Reshaping a nanobody against an archaeal VapC toxin

The surface this nanobody covers is mostly helical, a patch of hydrophobic side chains bordered by acidic and basic ones. It belongs to a VapC family toxin from an archaeal type II toxin-antitoxin system.

Target sequence: MYFIDSSIFLELYLMQDKWEDCEVLFQKIADSKLTAACSDFLIYSSIIVMETRAKEIERIKKFLVMIENLGGLRIIRPGLEEWKNATKTMKEENLDFDDALVISCMKANNIRDLISFDRHFDKVKEIRRIEPRGVL

Starting nanobody: QVQLQESGGGLVQPGGSLRLSCAASGSTSGISAMGWYRQAPGKQRELVAAIMKLLGDNYADSVKGRFTISRDNAKNTVYLQMNSLKPEDTAVYYCTAYDTELLETYWGQGTQVTVSS

Predicted complex (target, then binder):
């Protein structure tokens, strides 16, 4: 099982350099050929970036419909214990809260593999960061 | 192997229109996404428009409302209708096709679009 961070959602939505690889990844998850998890806060934070970049309400709705149709995706809702644990990770790994919460959520759910373009995770020894091409 | 054949480029006055075509041939069964990129002299190649499988048609901000991408699946052909052309649209336009089996992007040879008085 893989955990997906917001860099993957945004790569697709904003059509960045590797957006096609992200689309193949999401198609595999939609078909249940790959199982993944993310957190509700990552979907929320991704939408905030999308709104800040451009207020394209219909495209944001299409993104949410895509998420709904990802049959192999589990959406995890961390509680306050995971949030408190994230503050410890912020200090220990020198990470922003968002990134530290990803680590906290992964640990609470026994997920070690992270699909992300964010190289800040490379310093976290208990996590293996993989780009989309590496799991396709 | 996929081959992409572009056509429809040329010289046009500001405010004019062009329609680009790109036909894909060969082993096209793995092709999921088709699109158009452009590269102006001295600039980086940029996405113009693509037909995304999961999110539909999308356009660069600079061409929204002026350009329309479309696809004829029976012909494996993608089109770019370019209206209200500006000098800033002057570039080599490249058709692309993405093969999801090979994880490879195929590129056409490019067609020159020049918008000048």
């Amino acid at each position: 099982m893989y955990f997906i961070d917001s860099s993957i959602f945004l790569e697709l939505y904003l059509m960045q350099d590797k957006w096609e690889d992200c689309e193949v990844l999401f198609q595999k998850i939609a078909d249940s050929k790959l199982t993944a998890a993310c957190s509700d806060f990552l979907i929320y934070s991704s939408i905030i970036v999308m709104e800040t970049r451009a207020k394209e309400i219909e495209r944001i709705k299409k993104f949410l419909v895509m998420i709904e149709n990802l049959g192999g995706l589990r959406i995890i809702r961390p509680g306050l214990e995971e949030w408190k644990n994230a503050t410890k990770t912020m200090k220990e790994e020198n990470l922003d809260f968002d990134d530290a919460l990803v680590i906290s959520c992964m640990k609470a759910n026994n997920i070690r593999d992270l699909i992300s373009f964010d190289r800040h995770f490379d310093k976290v020894k208990e996590i293996r960061r993989i780009e989309p091409r590496g799991v396709l | 192997q996929v081959q992409l054949q572009e056509s429809g480029g040329g010289l046009v006055q500001p405010g004019g229109s062009l329609r680009l075509s790109c036909a894909a041939s060969g082993s096209t069964s793995g092709i999921s996404a088709m699109g158009w990129y452009r590269q102006a002299p001295g600039k980086q190649r940029e996405l113009v428009a693509a037909i995304m499988k999961l999110l539909g048609d999308n356009y660069a901000d600079s061409v929204k409302g002026r350009f329309t991408i479309s696809r004829d699946n029976a012909k494996n052909t993608v089109y770019l209708q370019m209206n209200s052309l500006k000098p800033e649209d002057t570039a080599v336009y490249y058709c692309t096709a993405y093969d999801t089996e090979l994880l490879e992007t195929y590129w056409g040879q490019g067609t020159q679009v020049t918008v000048s008085s």

All structures here are computed, as is every verdict on whether a substitution helps, harms or makes no difference; none is measured. Residues are numbered sequentially along each chain, without an antibody numbering scheme.

At the start, the binder's CDR2 loop lays Met52, Leu54 and Leu55 over the target's Leu12, Tyr13, Met15, Trp19, Phe26, Phe63 and Met66, and its backbone hydrogen-bonds to the target's Glu23. CDR3 reaches the target's Glu20, Asp21, Val24, Arg133 and Leu136. Each round alters the template, meaning the best design so far.

What does Y98A+L103D do in CDR3? It brings a large predicted loss. The binder's Tyr98 lay against the target's Glu20 and hydrogen-bonded to Asp21, whereas alanine only grazes Val24. Aspartate at 103 gains a salt bridge to the target's Lys28 and still meets Leu136, but gives up Arg133. CDR2 also loses a backbone hydrogen bond to the target's Glu23. The blame cannot be divided between the substitutions, and neither is kept.

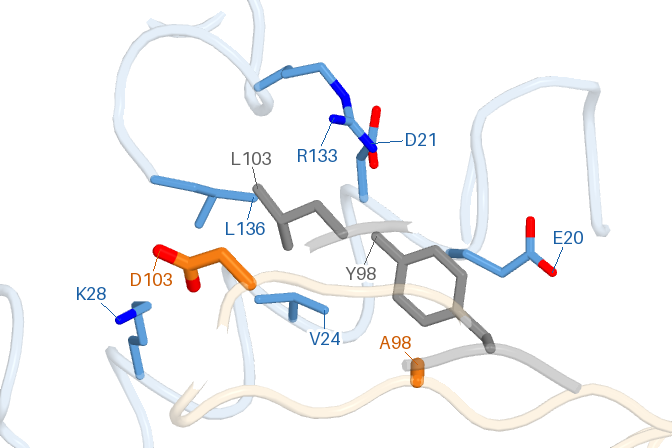
Y98A+L103D, with old side chains in gray, new ones in orange, and the target's Glu20, Asp21, Lys28, Arg133 and Leu136 in blue. These views use one predicted model apiece and draw its polar contacts as dashes; the discussion ignores those that don't recur across predictions.

How does L54D fare in CDR2? The modelled interaction gets weaker. Leucine touched the target's Glu23, Phe26 and Met66. With aspartate the binder shifts, and the new residue hydrogen-bonds to the target's Gln27 and Asn69 while sitting near the similarly charged Asp31. Polar bonds apparently fail to repay the lost hydrophobic contact, so leucine stays.

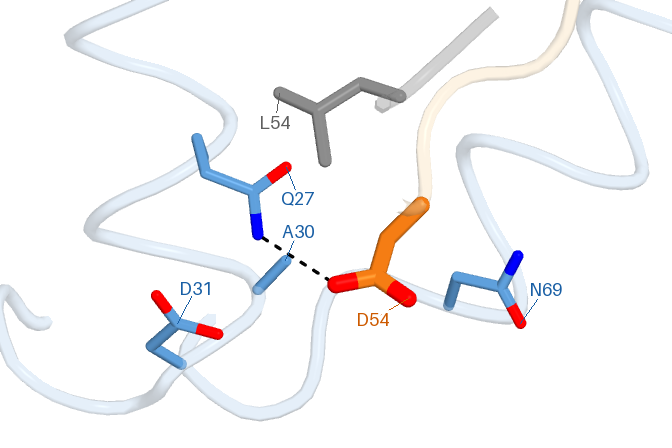
L54D, with the old binder laid onto the new pose near the target's Gln27, Asp31 and Asn69.

What follows from K53R+T100E? Predicted binding is improved, and the pair enters the template. In CDR2, arginine repeats what lysine did, resting against the target's Glu23 and Gln27 with a backbone hydrogen bond to Glu23. In CDR3, glutamate makes less contact with the target's Val24 than threonine did. These contacts do not explain the gain, and neither substitution can be credited alone.

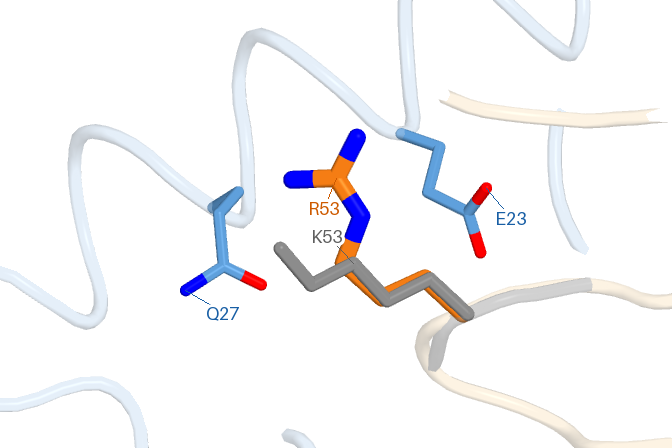
K53R beside the target's Glu23 and Gln27.

What happens with R53L+L55W in CDR2? The predicted effect is negative. Leucine at 53 holds on to the target's Glu23 but loses Gln27. Tryptophan at 55 keeps most of leucine's partners, including the target's Leu12, Tyr13, Phe63 and Met66, while trading Arg59 for Met50. The binder's Met52 leaves the target's Met15, so the bulky ring may disturb its neighbors, though either substitution could be responsible. The template is unchanged.

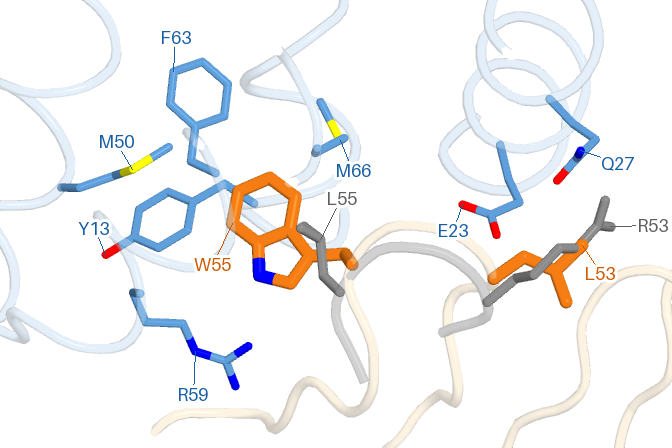
R53L+L55W among the target's Tyr13, Glu23, Gln27, Met50, Arg59, Phe63 and Met66.

What about L103A by itself? It is predicted to be damaging and is dropped. Alanine preserves the backbone hydrogen bond and contact with the target's Arg133, but no longer reaches Leu136. This suggests that the leucine side chain contributes hydrophobic contact at the target's C-terminal end.

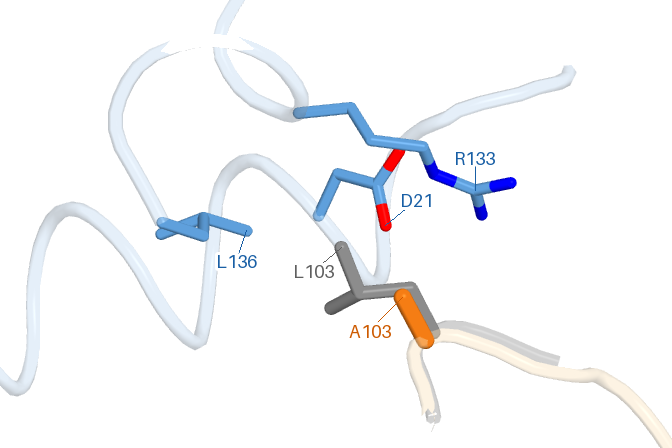
L103A near the target's Arg133 and Leu136.

Does I51V+L103V change the prediction? Yes, predicted binding is reduced. The binder's Ile51, in CDR2, only brushed the target's Trp19, and valine there makes no lasting contact. Valine at 103 touches both Arg133 and Leu136 of the target, but the backbone hydrogen bond to Arg133 disappears. Branching close to the backbone may hinder that bond, although an effect from position 51 cannot be excluded. Both are set aside.

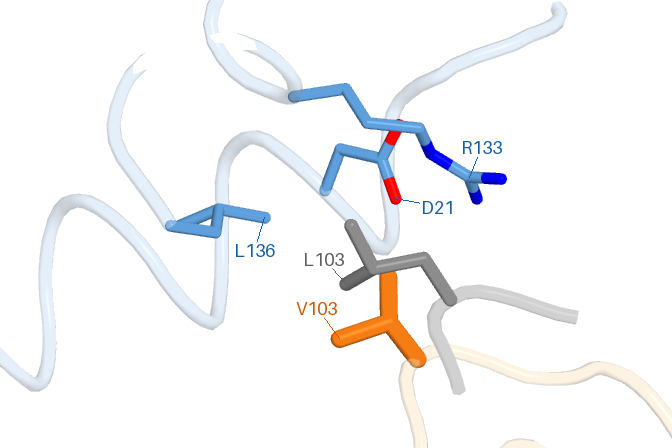
L103V with the target's Asp21, Arg133 and Leu136.

How does the complex respond to N58Y in CDR2? The modelled interaction gets stronger, and Tyr58 joins the template. Asparagine touched the target's Met15 and Arg59 and hydrogen-bonded to the latter. Tyrosine keeps only Met15. Aromatic rings pair well with methionine, so a better nonpolar fit plausibly outweighs the lost hydrogen bond.

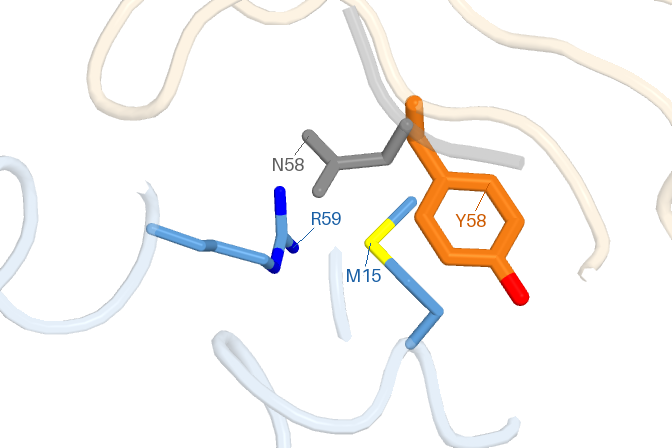
N58Y next to the target's Met15 and Arg59.

What comes of S32M+M52L? The result is a predicted loss. Serine at 32, in CDR1, had no stable partner, while methionine reaches the target's Glu23, Val24 and Gln27. Meanwhile the binder's Arg53 stops lying against Glu23 and Gln27, as though displaced. Leucine at 52 retains the target's Met15 and Trp19 but exchanges Leu12 for Glu23. The new CDR1 contacts may simply replace useful ones, and the pair is discarded.

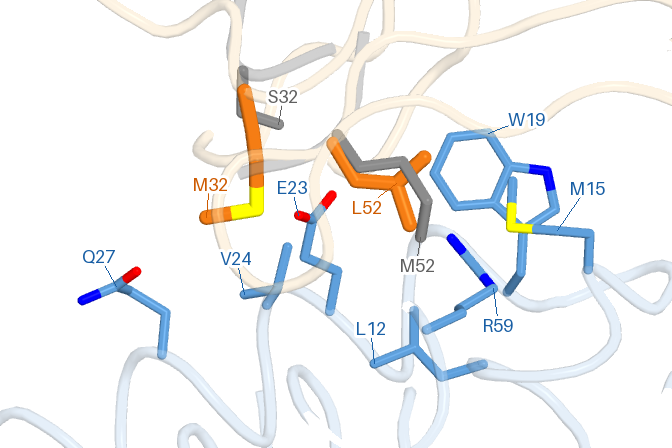
S32M+M52L facing the target's Leu12, Met15, Trp19, Glu23, Val24 and Gln27.

Where does Y98W lead? Predicted binding is sharply reduced, so tyrosine remains. Tryptophan still meets the target's Glu20 and adds Val24, but hydrogen-bonds to Glu23 instead of Asp21. The binder's Arg53 loses its hold on Glu23, and its Glu100 ends up near that same negative charge. The larger ring, lacking tyrosine's hydroxyl, seems to unsettle both loops.

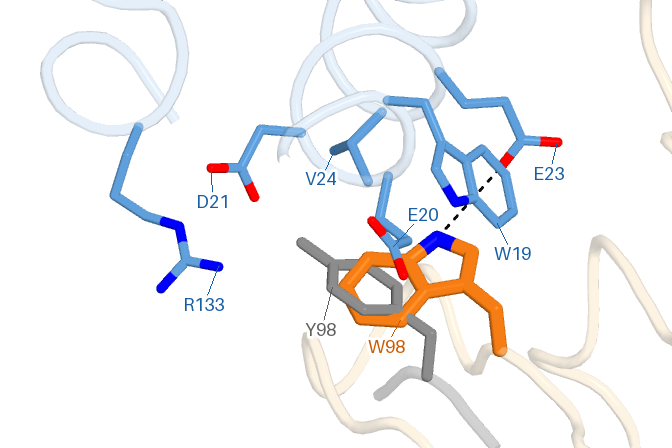
Y98W among the target's Trp19, Glu20, Asp21, Glu23 and Val24.

What is the effect of A33S+M52L? The pair is predicted to be tolerated, with no clear gain, and is not adopted. Serine at 33, in CDR1, settles against the target's Trp19, which alanine only skimmed. Leucine at 52 again swaps the target's Leu12 for Glu23. This points toward S32M as the trouble in the earlier pairing, unless Ser33 is offsetting a cost of Leu52.

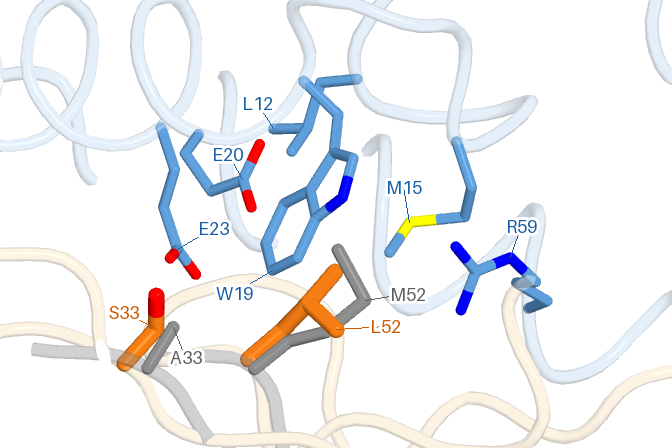
A33S+M52L near the target's Leu12, Met15, Trp19, Glu20 and Glu23.

How does M52F+L54E turn out in CDR2? The predicted effect is strongly negative, and the template stands. The binder cannot be placed reliably, so the new contacts are unknown. The original residues covered the target's Leu12, Met15, Trp19, Phe26 and Met66. A rigid ring might crowd that surface, and glutamate would bring negative charge near the target's Glu23, but both explanations are conjecture.

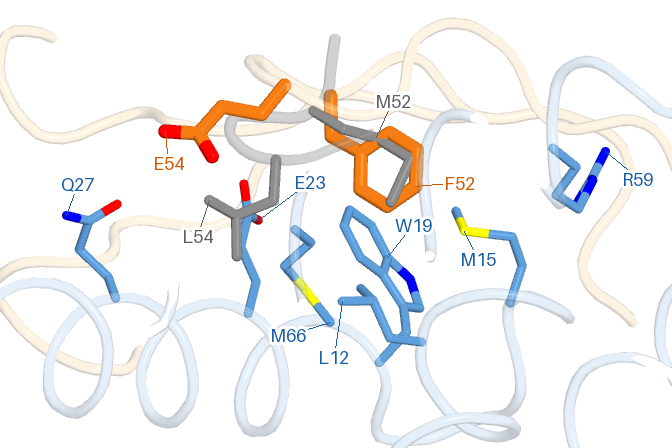
M52F+L54E with the target's Leu12, Met15, Trp19, Glu23 and Met66.

What do two aromatic substitutions, L54W+L103F, produce? The modelled interaction weakens. Tryptophan keeps leucine's partners and extends to the target's Gln27, Ala30 and Leu70, while phenylalanine reproduces the contacts with Arg133 and Leu136. However, the binder's Leu55 loses the target's Met66, and its Arg53 no longer rests against Glu23. Added bulk may cost the neighbors their fit, though the two effects are not separated. Neither is carried forward.

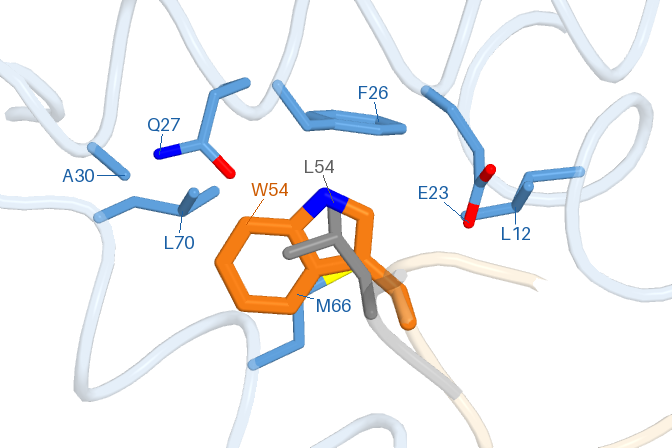
L54W beside the target's Glu23, Phe26, Gln27, Ala30, Met66 and Leu70.

And R53N+L54I in CDR2? This pair is predicted to be very damaging and is left behind. Asparagine keeps only the backbone hydrogen bond to the target's Glu23. Isoleucine retains leucine's contacts and adds the target's Leu12, yet the binder's Leu55 pulls away from Arg59, Phe63 and Met66. Either the shorter residue at 53 or the different branching at 54 could be reseating the loop.

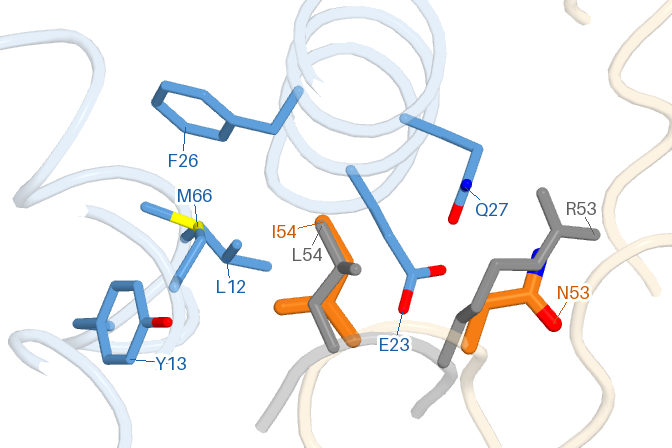
R53N+L54I among the target's Leu12, Glu23, Phe26, Gln27 and Met66.

Does G30N in CDR1 make a difference? Predicted binding is essentially unchanged. Neither glycine nor asparagine makes persistent contact with the target, which fits a position outside the interface. The template keeps glycine.

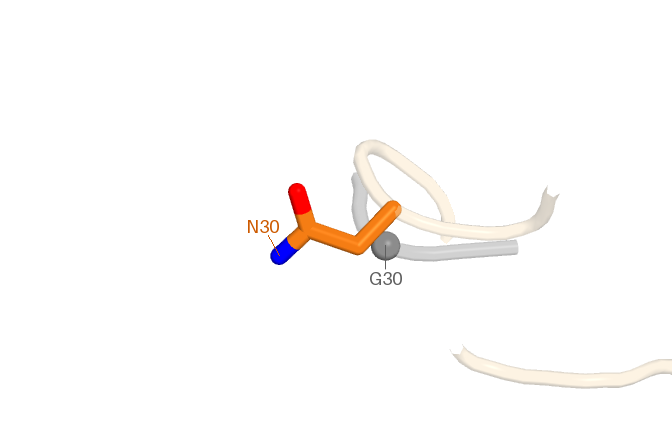
G30N, with no target residue near enough to be drawn.

What does L54S do on its own? It causes a large predicted loss and is rejected. Serine keeps the backbone hydrogen bond to the target's Glu23 and adds a side-chain one, but abandons Phe26 and Met66. The binder's Met52 and Leu55 both lose the target's Leu12 as well. As with aspartate, a polar residue seems unable to replace leucine, which probably supports the surrounding hydrophobic cluster.

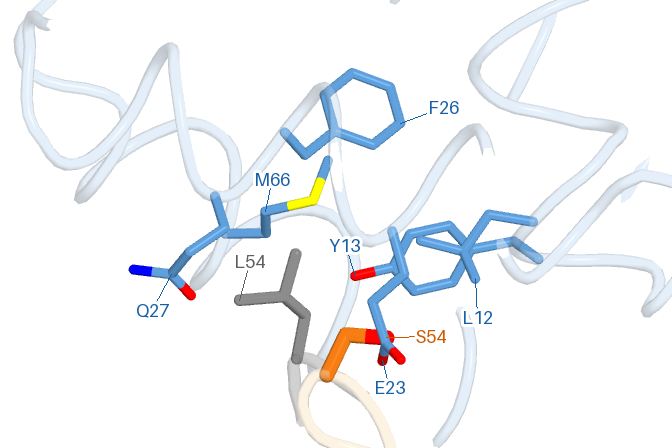
L54S near the target's Leu12, Glu23, Phe26 and Met66.

The best design overall carries K53R+N58Y+T100E. Its predicted binding is greatly improved over the start, and its interface is modelled with confidence.

Final nanobody: QVQLQESGGGLVQPGGSLRLSCAASGSTSGISAMGWYRQAPGKQRELVAAIMRLLGDYYADSVKGRFTISRDNAKNTVYLQMNSLKPEDTAVYYCTAYDEELLETYWGQGTQVTVSS

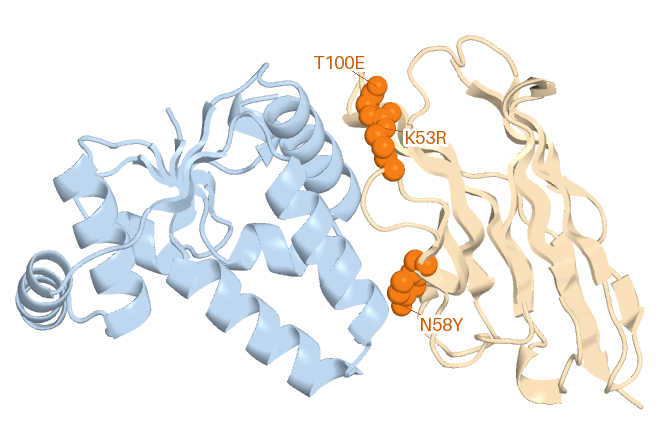
The whole final complex, with the target in pale blue, the binder in pale orange, and the side chains that differ from the start as orange spheres.

For this target, the predictions favor medium-sized hydrophobic side chains in CDR2: Met52 over the target's Leu12, Met15 and Trp19, Leu54 against Phe26 and Met66, and Leu55 beside Tyr13 and Phe63, with the loop's backbone bonded to Glu23. They prefer tyrosine to asparagine at binder position 58, next to the target's Met15, and support Arg53 with Glu100 as a pair. In CDR3 they favor Tyr98, whose hydroxyl can reach the target's Asp21, and Leu103, which spans Arg133 and Leu136 while keeping its backbone hydrogen bond.

The predictions argue against aspartate or serine at binder position 54, tryptophan at 98 and alanine at 103. Larger aromatics at 52, 54, 55 and 103 also fare poorly, though only combinations were tried. Throughout, a new contact is best judged alongside what the neighboring residues lose.